Designing a minibinder for a putative bacterial DNA alkylation repair enzyme

The surface this binder covers, on a putative DNA alkylation repair enzyme from bacteria, lies near the start of the target sequence shown. It is made of helices and loops, with methionines and aromatic rings set among charged side chains. All structures and binding outcomes here come from computation, and none has been measured.

Target: MKDFDRCIRMLDEFLPYVDNWATCDQMTVRMFRKNTDRLLPHVRRWLDSDHTYTVRYAIGCLMNCYLDDEFRGEYPQMAAHADNGEYYVSMMTAWYFATALAKQYDAAIPFIEQRRLRPETHRRTIQKAIESFRITDQQKQYLRTLR

Starting binder, 94 residues: MSEEDEELKAEVRKLLEEAAKKNETNSELMKIMRKIFKLFDDNNVSKKRQKEILESLMDEFESEGSSDAIKIIVIILLESLDDEELYDLIMSAN

Computed backbone of the complex, before any changes:
């Protein structure tokens, strides 16, 4: 409880100063996986930020904490909506959707079939999924047809 | 690391552990982070050596399974070594 609120406060203060993807990706908080209901309002708020690495961090939270048992069907649209076309946001969105294709295929595949992602994110998603050992060869073959 | 760097690392570790336990506001956090940077300044520690000391502590905290809070503090300190605006914010905080 107390440590969770402390981590949120520190992230809110210092994420705006993050200016590179490596620092952003290293700011992991292990307890978020066990506190997903408390975390979600903060993820929603971070997704609305104008700051590239704050948005990237939030999409990373969706990927790390909300693709297993806590998954809900609205989450992929939240990630897609947050993708504003900036390079490092697009890369994390692509990573999110490639992971979602592995873990929540039925929820993720319509985004690819219906071309619901920005063109660059669409291409990056398929490239990441094809490179993944978690995606079956049959799925990879199908994804190649959707480039 | 030198004997001098190991002694300094121990002092920084003590301050980080205090920060993780007593950090109830961002002002309190910045006060302790400022103490760490003043300790480096008082000992004429180059930014390269500061980075090495902090990275060494991060490795130890990861291997020990330390709290998320202490690791985030170390990351903030490391970022401030390359971010003059953030460093100045920490050093000017009351």
């Amino acid at each position: 409880m107390k440590d969770f609120d402390r981590c949120i406060r520190m992230l809110d203060e210092f994420l705006p100063y993050v200016d590179n993807w490596a620092t952003c990706d290293q700011m992991t908080v292990r307890m978020f996986r066990k506190n997903t209901d408390r975390l979600l309002p903060h993820v929603r708020r971070w997704l609305d930020s104008d700051h590239t690495y704050t948005v990237r961090y939030a999409i990373g939270c969706l990927m790390n904490c909300y693709l297993d048992d806590e998954f809900r069907g609205e989450y992929p649209q939240m990630a897609a909506h947050a993708d504003n076309g900036e390079y490092y946001v697009s890369m994390m969105t692509a990573w999110y959707f490639a992971t979602a294709l592995a873990k929540q295929y039925d929820a993720a595949i319509p985004f690819i079939e219906q071309r619901r992602l920005r063109p660059e994110t669409h291409r990056r998603t398929i490239q990441k999924a094809i490179e993944s050992f978690r995606i079956t060869d049959q799925q990879k073959q199908y994804l190649r047809t959707l480039r | 690391m030198s004997e001098e760097d190991e002694e300094l690392k121990a002092e920084v570790r003590k301050l980080l552990e205090e920060a993780a336990k007593k950090n109830e506001t961002n002002s309190e956090l910045m006060k302790i982070m400022r103490k760490i940077f003043k300790l480096f300044d008082d000992n004429n520690v180059s930014k390269k050596r500061q980075k090495e000391i902090l990275e060494s502590l991060m490795d130890e905290f990861e291997s020990e399974g330390s709290s998320d809070a202490i690791k985030i503090i170390v990351i903030i300190l490391l970022e401030s070594l390359d971010d003059e605006e953030l460093y100045d914010l920490i050093m000017s905080a009351n």

At the start, binder helices 2, 4 and 5 cover target M10, F14, Y17 and M27, while polar binder residues reach target R6, R9 and R30. Each variant is made from the incumbent, the best design so far, and compared with it. Changes always name binder residues.

1. What does L86→R do in helix 5? Result: the variant ranks worse. L86 packs against target F14 and Y17, whereas with arginine no reliable pose emerges. A charged side chain probably suits this aromatic patch poorly.

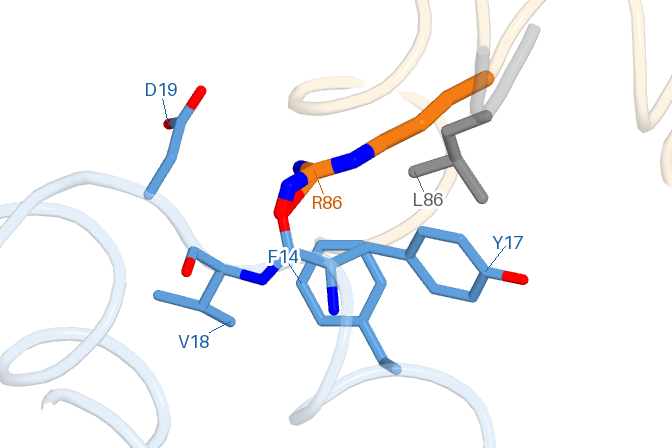
L86→R near target F14 and Y17, with the old side chain gray, the new one orange and target residues blue. Each close-up shows one of several predicted models, with close polar atoms joined by dashes; the text follows the consensus of the predictions, so the two can differ.

2. How does E17→K + A69→I + I72→L fare? Result: it is expected to be a far stronger binder, and becomes the incumbent. In helix 4, A69 only grazes the target, while I69 rests on target R6, C7 and M10. L72 keeps isoleucine's contacts with target C7 and M10 and adds M27 and V29. Binder K71 gains a hydrogen bond to target T28, though some polar contacts with target R6 and R9 go. Position 17 has no lasting contact either way. Fuller hydrophobic packing is the likely explanation, but no single change can be credited.

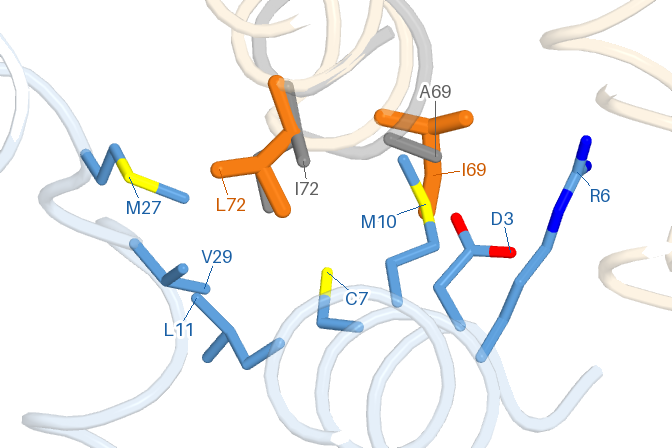
I72→L and A69→I among target R6, C7, M10, M27 and V29.

3. And D82→T, late in helix 4? Result: this ranks better and is carried forward. Neither side chain holds a contact with the target. A salt bridge appears between binder E24 and target K2, but the contacts do not clearly explain the gain.

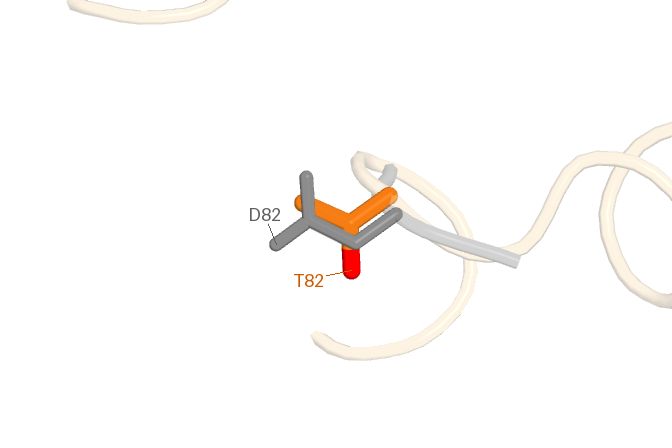
D82→T, with no target residue near enough to draw.

4. What follows from A20→L + I76→L? Result: the ranking is about the same, so the incumbent stays. Position 20, in helix 1, loses its backbone hydrogen bond to target R6, which binder N23 and E24 now engage through new contacts, perhaps compensating. L76 lies against target F14, as isoleucine does.

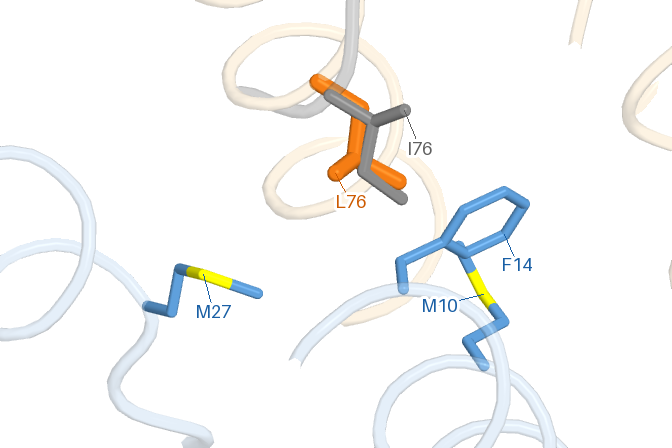
I76→L beside target M10, F14 and M27.

5. What about D68→E + I69→Q + E85→L? Result: a far weaker binder is expected. D68, in helix 4, hydrogen-bonds to the backbone of target R30 and M31; the longer glutamate loses both bonds. Q69 bonds to target R6 but gives up the packing on target C7 and M10, and L85 only brushes target Y17, where glutamate packs. Any of these losses could contribute.

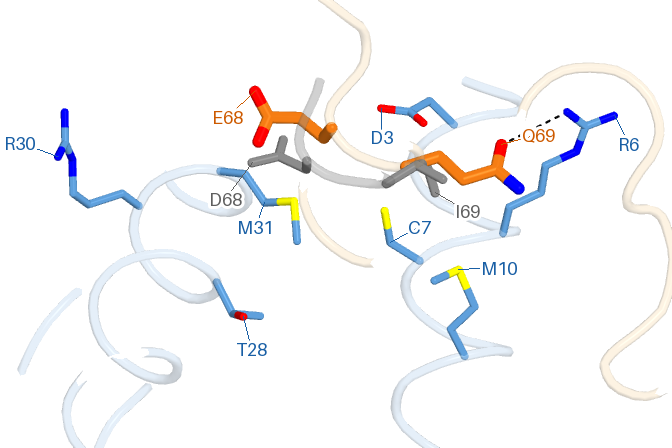
D68→E and I69→Q near target D3, R6, M10, R30 and M31.

6. Does L78→M matter in helix 4? Result: the variant ranks about level and is not kept. Neither hydrophobic side chain steadily touches the target.

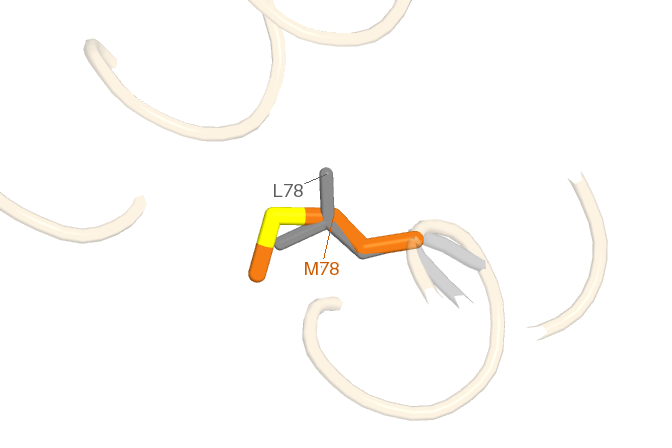
L78→M, with no target residue in drawing range.

7. Where does E62→R + I76→V land? Result: about even with the incumbent, which remains. In helix 3, E62 now only skims target R30, and arginine makes no lasting contact, while binder D68 picks up a salt bridge to target R30. The smaller V76 still reaches target F14.

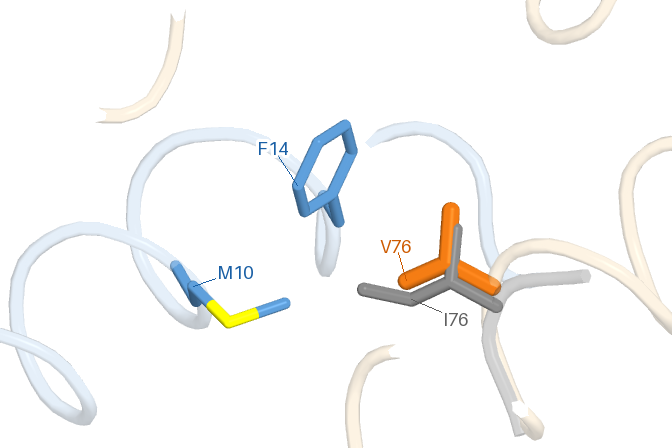
I76→V beside target M10 and F14.

8. What happens with L72→F? Result: it ranks far worse. The ring keeps target M10 and M27 and reaches L11, but loses C7 and V29, and binder K71 lets go of target T28. Since this change stands alone, shape appears to matter here: a flat, rigid ring seems to fit less well than leucine.

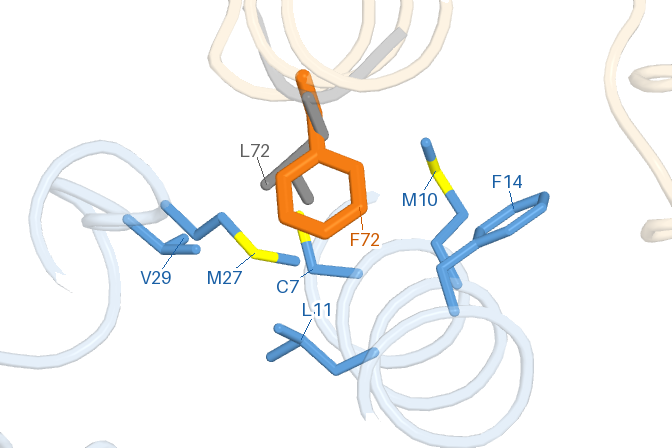
L72→F among target C7, M10, L11, M27 and V29.

9. How about the loop changes E24→K + G65→F? Result: the variant is expected to be a far weaker binder. E24 forms a salt bridge with target K2 and a backbone hydrogen bond to target R9; lysine loses both and puts positive charge near basic residues. F65 finds no stable contact, and may strain a loop that relies on glycine's flexibility. The two effects cannot be separated.

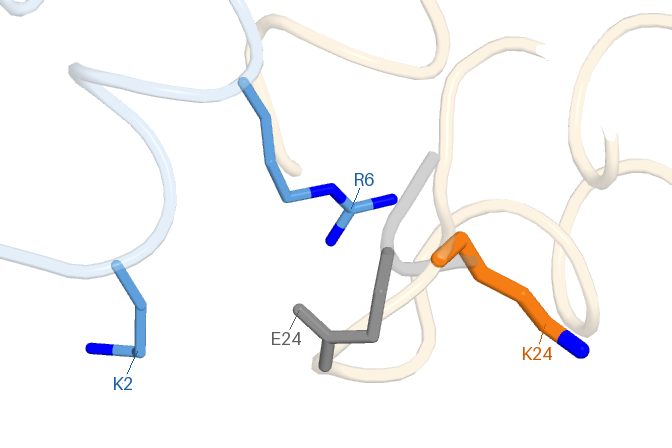
E24→K near target K2 and R6.

10. What comes of A19→V + M30→D + E79→D? Result: the ranking is far worse. No dependable pose is obtained, so only the old contacts can guide us. Binder A19 bonds through its backbone to target R6, binder M30 packs on target F14, and binder E79 hydrogen-bonds to target N20 and T23. Aspartate may be too polar at 30 or too short at 79, but the cause is unresolved.

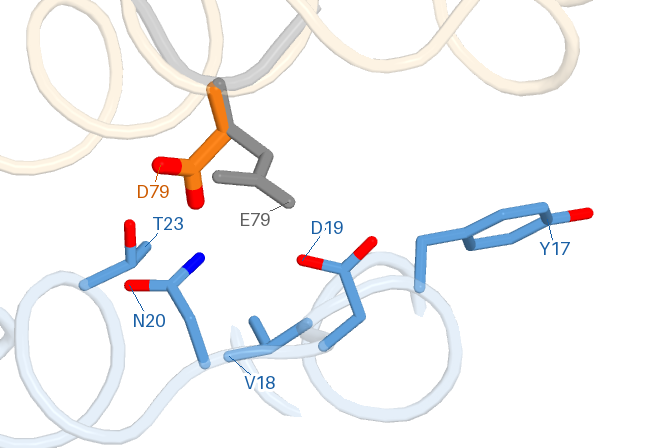
E79→D, laid onto the incumbent's pose, near target D19, N20 and T23.

11. And N23→G + D68→L + L89→I? Result: this ranks worse. G23 preserves the backbone bond to target R6, and I89 still covers target F14 and Y17. Leucine at 68 cannot make aspartate's side-chain hydrogen bonds, and settles against target D3, F4, M31 and F32 as the pose shifts. As in variant 5, the bonds to the backbone of target R30 and M31 vanish, a plausible shared cause.

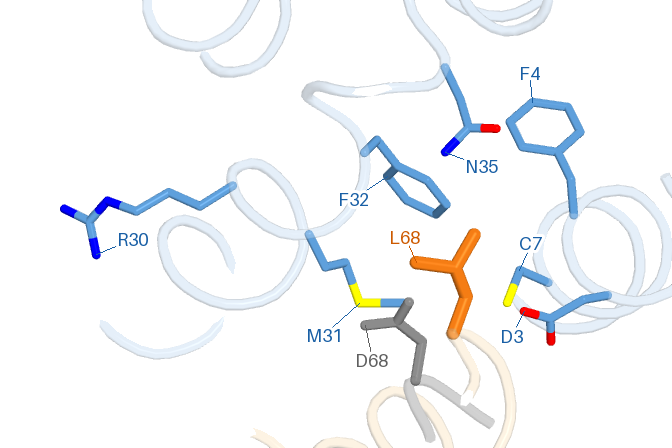
D68→L near target D3, F4, R30, M31 and F32.

12. What is the effect of I69→V + I76→T? Result: the rank is essentially unchanged, and neither change is adopted. V69 trades target C7 and M10 for D3 while keeping R6, and T76 stays on target F14. Smaller branched side chains seem tolerable at both sites, so isoleucine's exact contacts at 69 may not be essential.

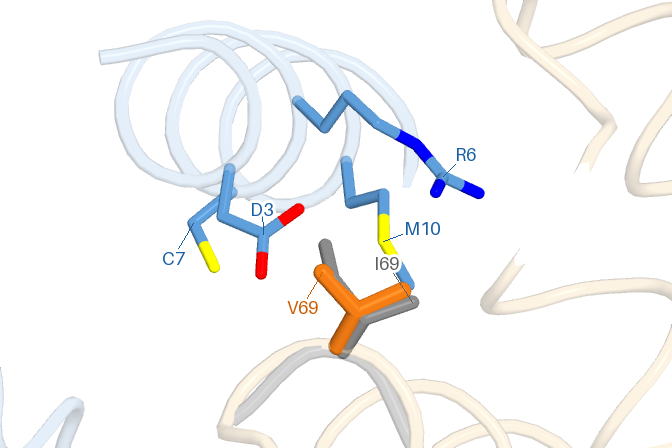
I69→V near target D3, R6, C7 and M10.

13. How does I73→F compare, in helix 4? Result: it is expected to be a weaker binder. Both side chains make only glancing contact with target M10, so the extra bulk buys no packing there. The contacts leave the drop unexplained.

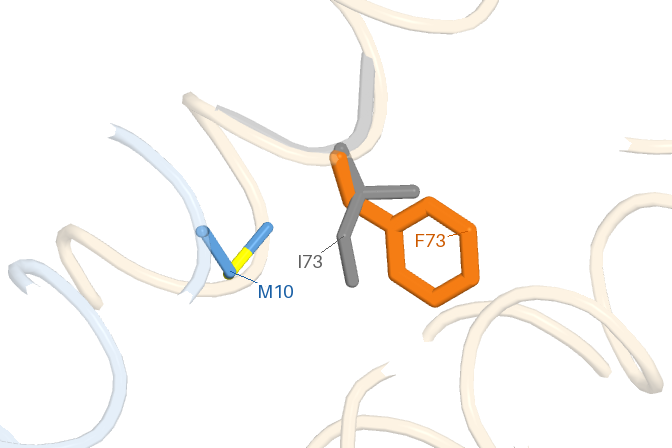
I73→F beside target M10.

14. What does D83→N + E84→P do where a loop enters helix 5? Result: it ranks better and becomes the incumbent. D83 sits near the like charge of target D19; neutral asparagine removes that pairing and hydrogen-bonds to the backbone of target Y17. Position 84 has no steady target contact, though proline often suits the start of a helix. Either change, or both, could be responsible.

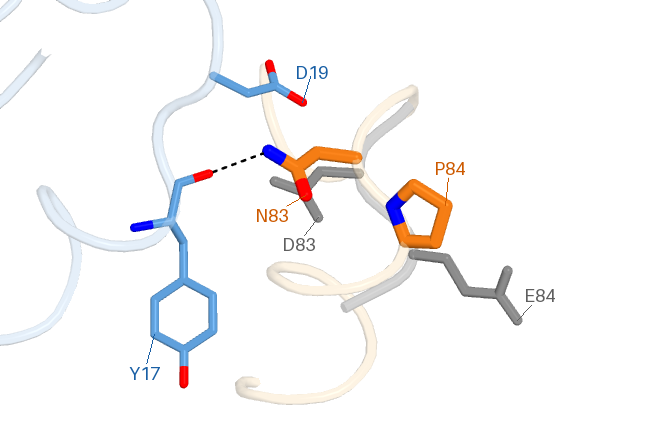
D83→N and E84→P near target Y17 and D19.

15. What of E79→Y in helix 4? Result: the variant ranks worse. Tyrosine removes another negative charge near target D19 and bonds to target D19 and Y17, but loses glutamate's hydrogen bonds to target N20 and T23. Binder I69 also leaves target M10, and binder K71 leaves target T28. The larger ring may unsettle the whole helix, outweighing its local gains.

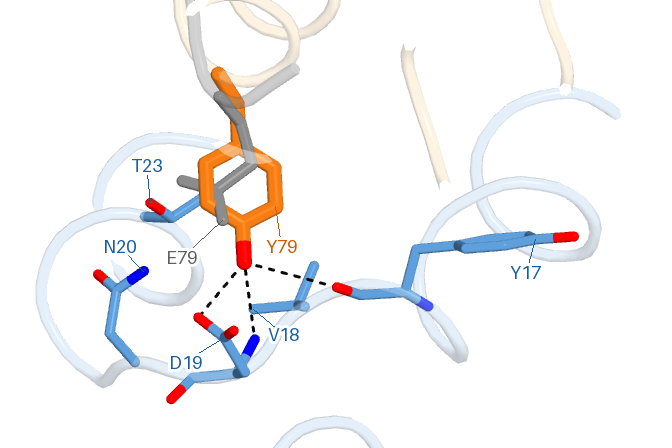
E79→Y among target Y17, V18, D19, N20 and T23.

16. How does M58→K + L78→M turn out? Result: it ranks about the same, and the incumbent stands. In helix 3, M58 has no steady target contact and K58 merely grazes target Q26, while position 78 again stays clear.

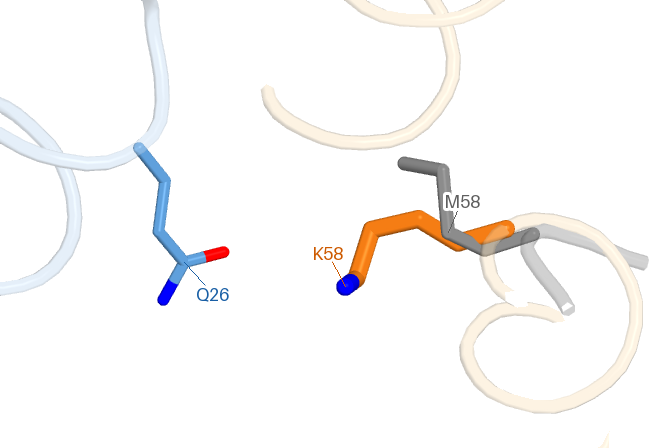
M58→K near target Q26.

The best design is variant 14, which ranks far better than the start and has a confidently predicted interface. It carries E17→K + A69→I + I72→L + D82→T + D83→N + E84→P.

Final binder: MSEEDEELKAEVRKLLKEAAKKNETNSELMKIMRKIFKLFDDNNVSKKRQKEILESLMDEFESEGSSDIIKLIVIILLESLTNPELYDLIMSAN

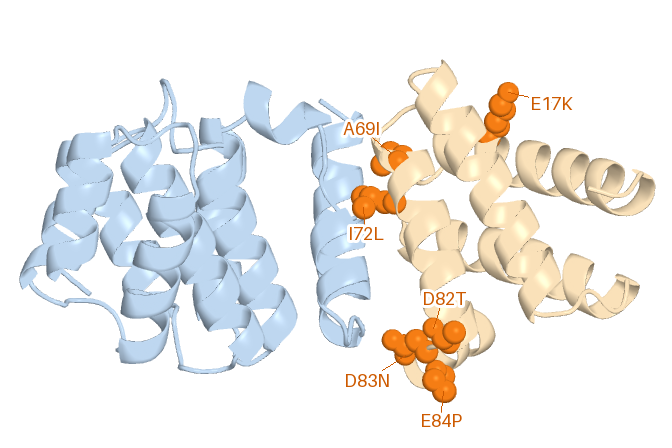
The final complex, with the target pale blue, the binder pale orange and side chains that differ from the start as orange spheres.

So what does this target want? The predictions favor aliphatic side chains over target C7, M10 and M27: leucine at binder 72, with isoleucine or perhaps valine at 69. They favor hydrophobic cover for target F14 and Y17, supplied by binder M30, L86 and L89 and by position 76, which appears to accept several small or medium side chains.

Around that core, the favored designs keep binder D68 against the backbone of target R30 and M31, binder E79 by target N20 and T23, and binder E24 toward the basic residues of the target's first helix, with neutral N83 near target D19. Most of these polar preferences rest on combined changes and are less certain. The predictions argue against aromatic rings at binder 72, 73 and 79, and against arginine at 86.